Side-chain changes in a minibinder against a Bacillus Schlafen AlbA-2 protein

The target is a Schlafen AlbA-2 domain-containing protein from Bacillus, and the sequence used here may be a single domain of it.

Target sequence: MENAKKIFIKFEQEGFSYIQQMIIKQQEENIFLTFQCKKNCTNSVLSIDDKRNYGKGISFFSHASGGLIIWGIASNKNNNGVHVAKKIQPISNGKEFFSNLNDLFSKNFNTTNQDVKNIYIPFPKEENRGFVITYVPRKDYLLKLNDYYTKTRDNFVMMMGQILLNDMLKNRKQLRESL

Starting minibinder, 94 residues: SEDFRKGTELLVKVLKSFTDEEKEEFLKALAFVLLDLLQGKPPDEKDVEEAKRILKKHPGGKEVIELFEPYFSGEKIPTLEDLKKFVEEMEKAN

The site spans a target helix carrying the basic R52 and K56 and the aromatic F60 and F61, a loop and strand running from E28 to Q36, and the strand residues K77, V82 and H83. The starting binder meets it mainly with its second and third helices. Nothing here is measured in a lab; both the structures and the effects of each substitution come from computer prediction.

The first design, with F32V in the binder's second helix, ranks far lower than the start. The original phenylalanine rests against target T34, K56 and F60, whereas the valine design has no reliable predicted placement. Valine is still hydrophobic, but it is probably too short to span these residues, and its branched shape is less suited to a helix.

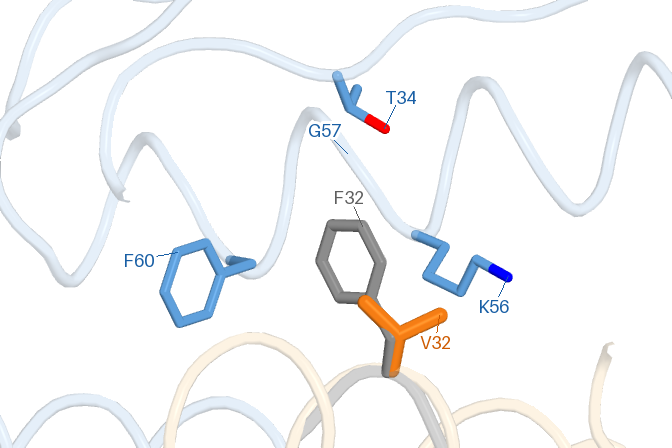
F32V laid onto the earlier pose, with the old side chain in gray, the new one in orange, and target T34, K56, G57 and F60 in blue. Throughout, dashed lines are the polar contacts of just the one model drawn; the text follows the consensus of the predictions, so the two can differ.

F32S, at the same position, is computed to be strongly unfavorable. A small hydroxyl group replaces the ring that lies against target T34, K56 and F60, and the binder again cannot be placed with confidence. Since a nonpolar and a polar replacement both fail, the likely need is for the size and flat surface of the ring.

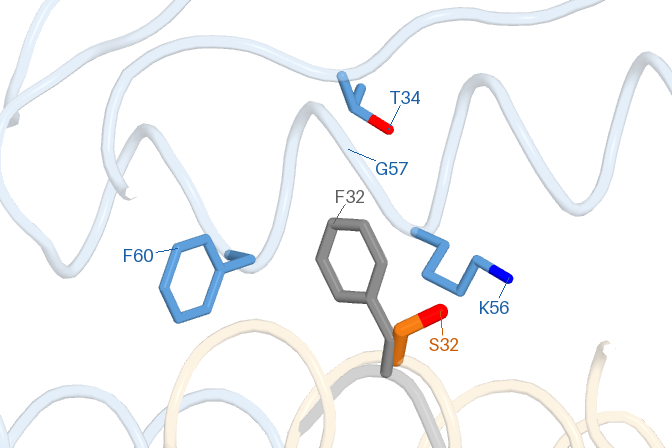
F32S overlaid on the earlier pose, beside target T34, K56, G57 and F60.

With G7A in the binder's first helix, the design ranks far below the start. The glycine has no lasting contact with the target, yet adding a methyl group leaves the complex without a dependable pose. The contacts do not explain this, though crowding within the binder's own fold is one possibility.

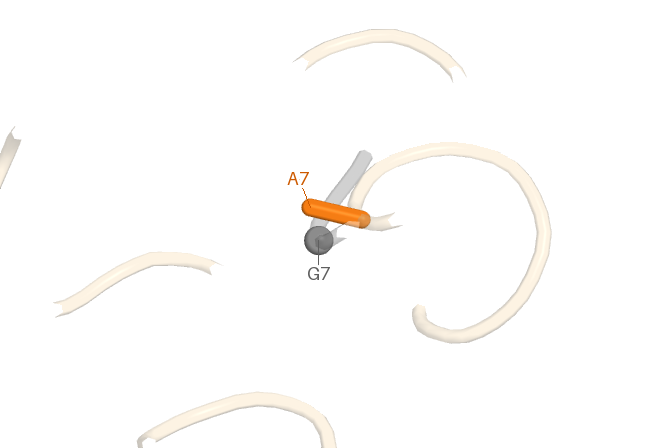
G7A in the binder, with no target residue near enough to draw.

K84R, in the binder's fifth helix, also ranks much lower. The lysine makes no consistent target contact and arginine keeps its positive charge, but the predicted docking becomes uncertain. No lost interaction accounts for so large a drop.

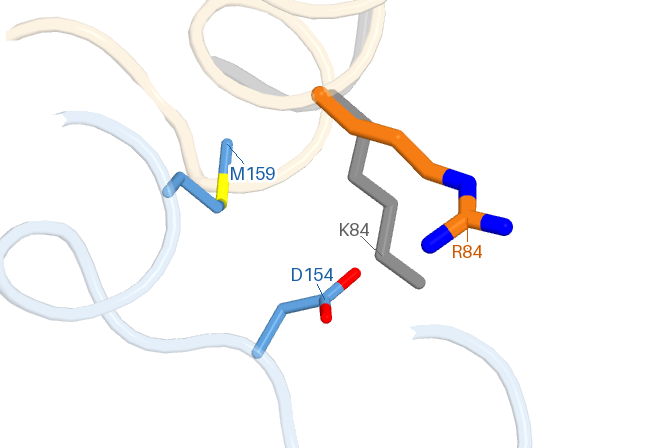
K84R superimposed on the earlier pose, with target D154 and M159.

The substitution D36Y, in the second helix, is computed to be highly unfavorable. Binder D36 forms salt bridges with target R52 and K56, and with tyrosine no trustworthy pose emerges. Removing the charge and putting a bulky ring between two basic side chains could each contribute. The start remains the best design so far.

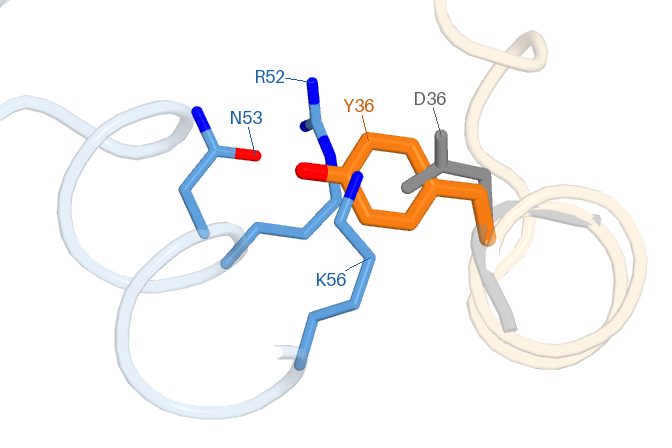
D36Y laid onto the earlier pose, near target R52, N53 and K56.

Q39D, further along the second helix, ranks far higher than the start. Glutamine lies against target R52; aspartate keeps that contact and adds a salt bridge to target R172. The binder also shifts, bringing its D20 against target R153 and its L27 against target V157 and M160, while its D47 is no longer close to the like-charged target E29. An acid plausibly suits this spot between two arginines, although the new packing may share in the gain. Q39D is carried forward.

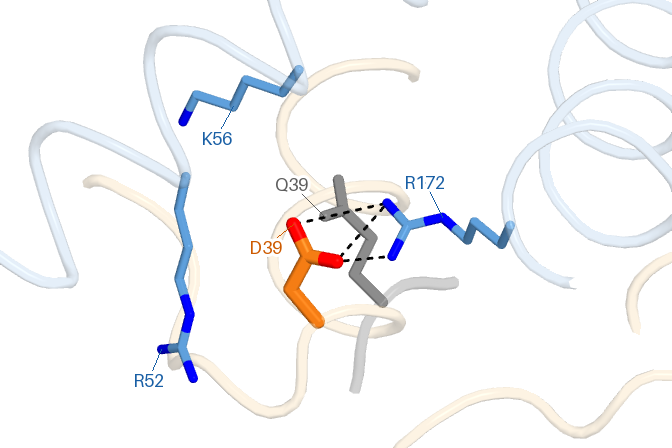
Q39D with target R52, K56 and R172.

Made on the Q39D design, K28W ranks far lower. Binder K28, in the second helix, fits against target N30, I31, F60 and F61 and donates a hydrogen bond to the backbone of target L33. The tryptophan design finds no convincing placement. A rigid, broad ring presumably cannot imitate a slender chain that lies along aromatic residues and delivers an amine to the backbone.

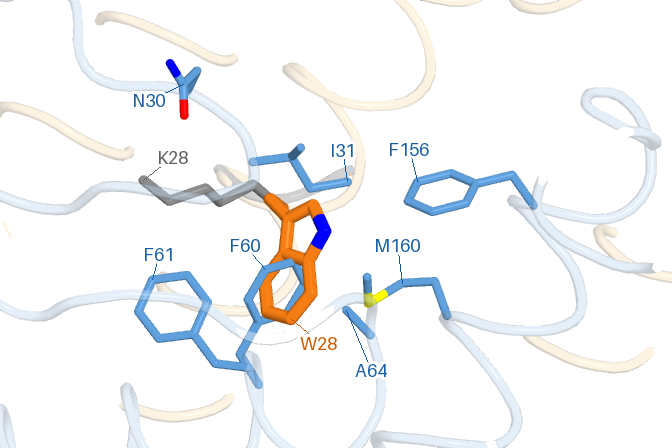
K28W overlaid on the earlier pose, among target residues including N30, I31, F60 and F61.

E50D, in the third helix, is computed to be unfavorable relative to the best design so far. The glutamate only grazes target G81 and V82. Aspartate gains a hydrogen bond to target H83 but sits near the acidic target E29. Meanwhile binder E49 loses its own hydrogen bond to H83 and its packing against target K77, and binder L27 leaves target V157. Charge repulsion and the disturbed neighbor seem to outweigh the new bond.

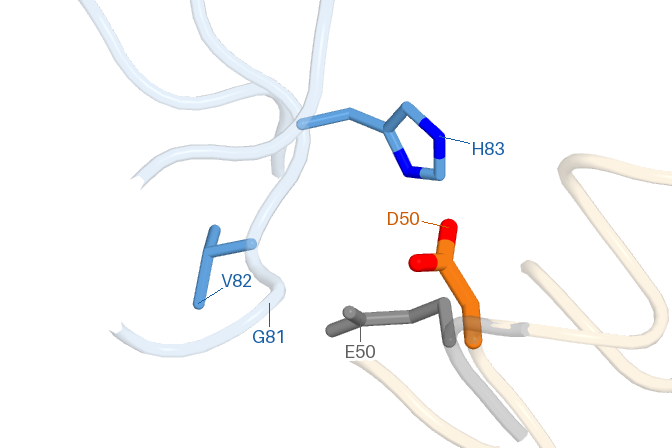
E50D beside target G81, V82 and H83.

D20E leaves the ranking about level. In the second helix, binder D20 forms a salt bridge with target R153, whereas the longer glutamate lies near the like-charged target D154. Elsewhere, binder F86 gains contact with target M160. Either these changes offset each other or the salt bridge matters little, and the substitution is not kept.

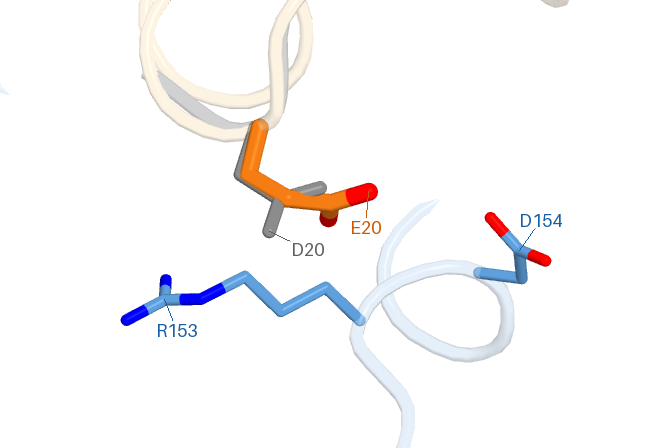
D20E with target R153 and D154.

The design carrying L80D, in the fifth helix, ranks higher. Leucine touches target M168, while aspartate has no steady partner on the target. The pose shifts, and contacts of binder L27 with target V157 and binder F32 with target K56 drop away. These losses do not explain an improvement, although a charged side chain may suit a position that no longer lies against the target. Q39D+L80D becomes the best design so far.

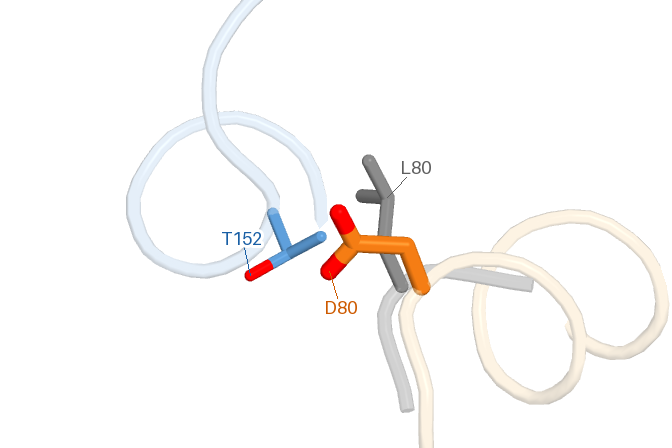
L80D near target T152, with the old binder laid onto the new pose.

E21S, in the second helix, is computed to be roughly neutral. Binder E21 sits close to the acidic target E28, and serine removes that pairing without making a contact of its own. Binder F32 regains target K56, and binder V87 meets target L165. The apparent repulsion seems to cost little, perhaps because water screens it, and the glutamate stays.

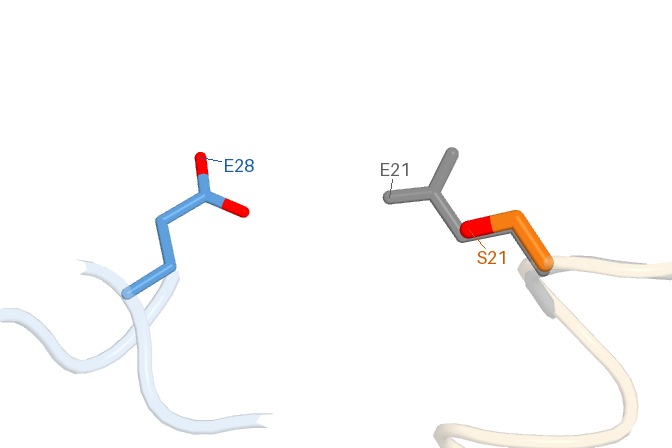
E21S next to target E28.

E49D, in the third helix, is computed to be favorable. Both acids form a salt bridge with target K77 and a hydrogen bond with target H83, so the visible differences lie elsewhere. Binder F32 gains packing against target T34 and K56, and binder D39 gains a backbone hydrogen bond with target R52. Salt bridges from binder D36 to target R52 and binder D47 to target K56 are lost, as is the contact of binder R53 with target G81. The shorter acid may hold the same partners while letting the second helix settle better. The best design so far is now Q39D+L80D+E49D.

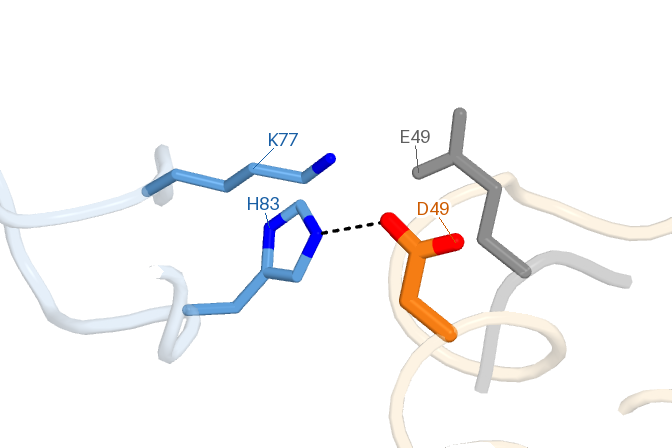
E49D with target K77 and H83.

Against that design, L27M ranks about the same. Binder L27, in the second helix, has no persistent target contact at this stage, and methionine reaches target M160 and L164. The flexible nonpolar chain is a reasonable match for that patch, but the added packing brings no clear benefit and is not retained.

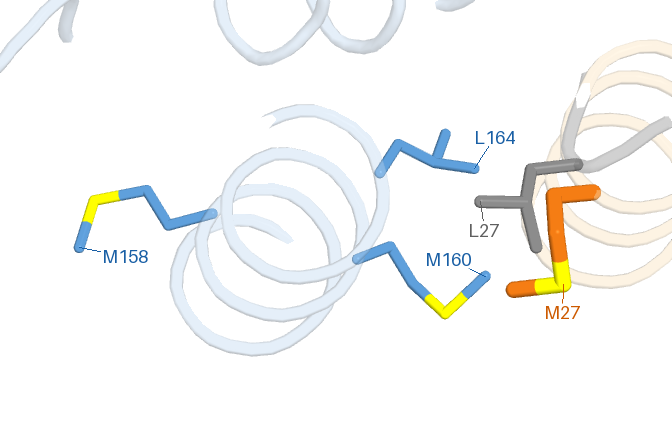
L27M beside target M158, M160 and L164.

A31V makes no appreciable difference to the ranking. Alanine and valine at this second-helix position both lean on target F60. There appears to be room for a slightly larger nonpolar group, but it picks up no new partner, and alanine stays.

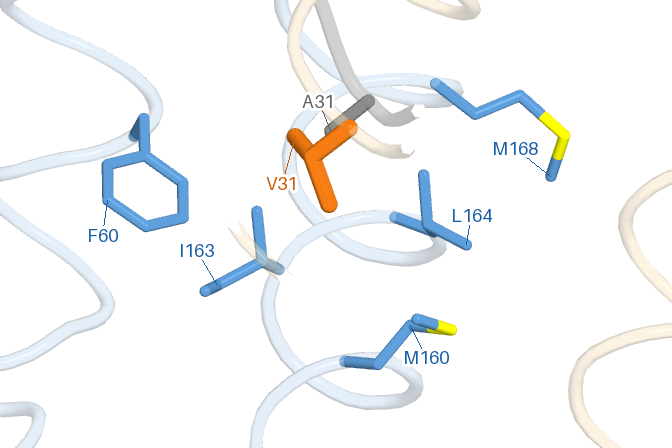
A31V with target F60, M160, I163, L164 and M168.

K28A is computed to be strongly unfavorable. In the best design so far, binder K28 has a salt bridge to target E29 as well as its hydrogen bond to the target L33 backbone and its packing against target N30, I31, F60 and F61. With alanine, the complex is no longer predicted with confidence. Taken with K28W, this suggests that the site needs lysine's combination of reach, shape and charge, which neither replacement offers.

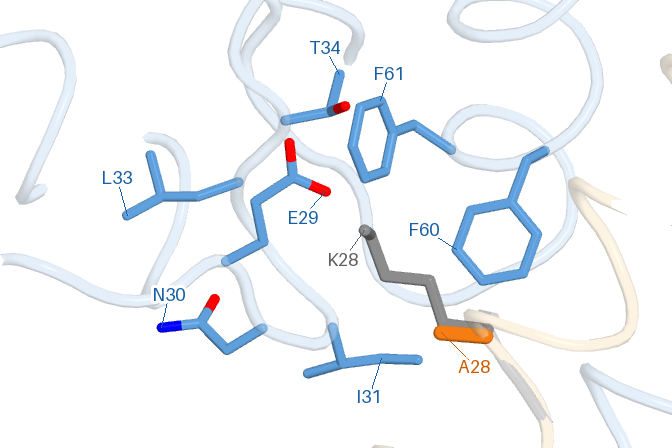
K28A superimposed on the earlier pose, with target residues including E29, L33, F60 and F61.

D44N, in the loop between the binder's second and third helices, ranks far lower. The aspartate forms a salt bridge with target K56, while asparagine holds no steady contact. The pose moves, and binder K41 loses both its hydrogen bond to target N53 and its like-charge proximity to K56. Because asparagine is nearly the same size as aspartate, the missing negative charge is the likeliest cause.

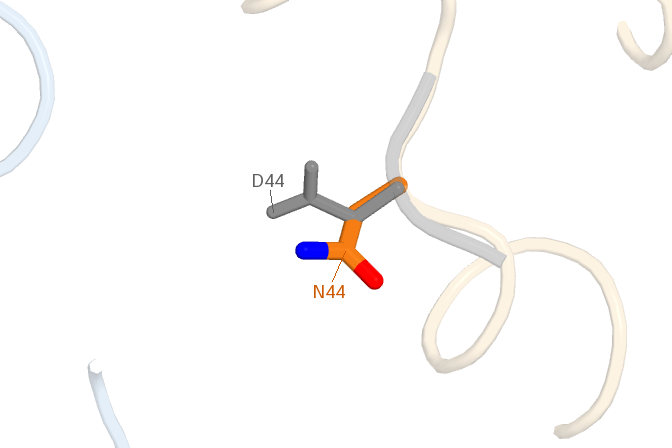
D44N with the old binder laid onto the new pose and no target residue close enough to draw.

At the binder's C-terminus, N94S ranks on a par with the best design so far. Neither side chain engages the target consistently, which fits a polar exchange having little effect. Asparagine is retained.

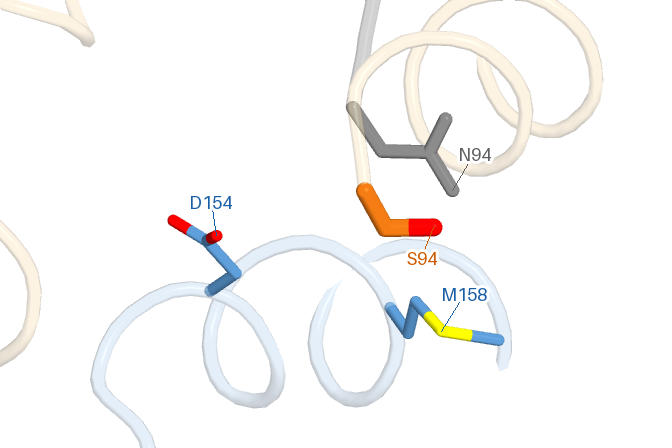
N94S with target D154 and M158.

L38M, in the second helix, is computed to be about neutral. Binder L38 has a backbone hydrogen bond with target R176; with methionine the pose shifts and the side chain lies against target R153 instead. One contact seems to substitute for the other without a net gain, so leucine stays.

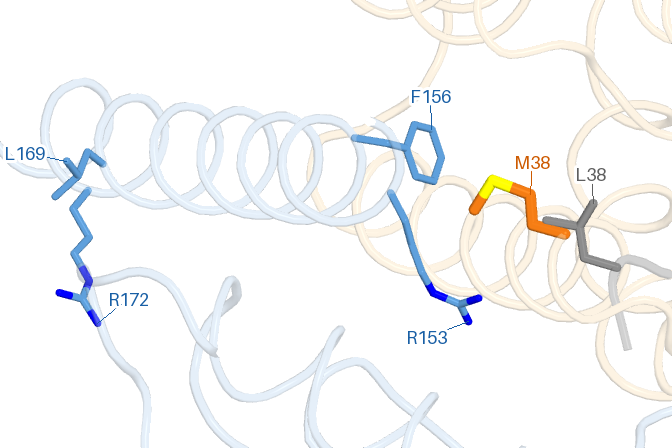
L38M among target R153, F156, L169 and R172.

The best design overall is Q39D+E49D+L80D, which ranks far higher than the start and has a confidently predicted interface.

Final sequence: SEDFRKGTELLVKVLKSFTDEEKEEFLKALAFVLLDLLDGKPPDEKDVDEAKRILKKHPGGKEVIELFEPYFSGEKIPTDEDLKKFVEEMEKAN

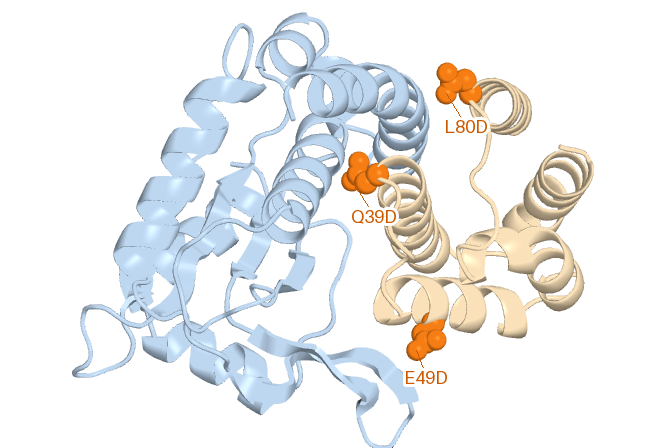
The whole final complex, with the target in pale blue, the binder in pale orange and the side chains that differ from the start as orange spheres.

The predictions favor a binder whose second helix presents a lysine at position 28, reaching target E29 and the L33 backbone alongside F60 and F61, and a phenylalanine at position 32, covering target T34, K56 and F60. Around this core they favor acids facing the target's basic residues: binder D36 and D44 at target K56, binder D39 between target R52 and R172, and binder D49 at target K77 and H83, where aspartate outranks glutamate. Aspartate is also preferred to leucine at binder position 80, for reasons the contacts leave open.

The changes to avoid, by the same predictions, are shrinking binder F32, replacing K28 with a very small or bulky residue, putting tyrosine at 36, neutralizing D44, and shortening E50 so that its charge lies near target E29. Binder G7 and K84 are best left alone despite having no steady target contact. The substitutions tried at binder positions 20, 21, 27, 31, 38 and 94 are tolerated, but none improves predicted binding, even where it adds nonpolar packing.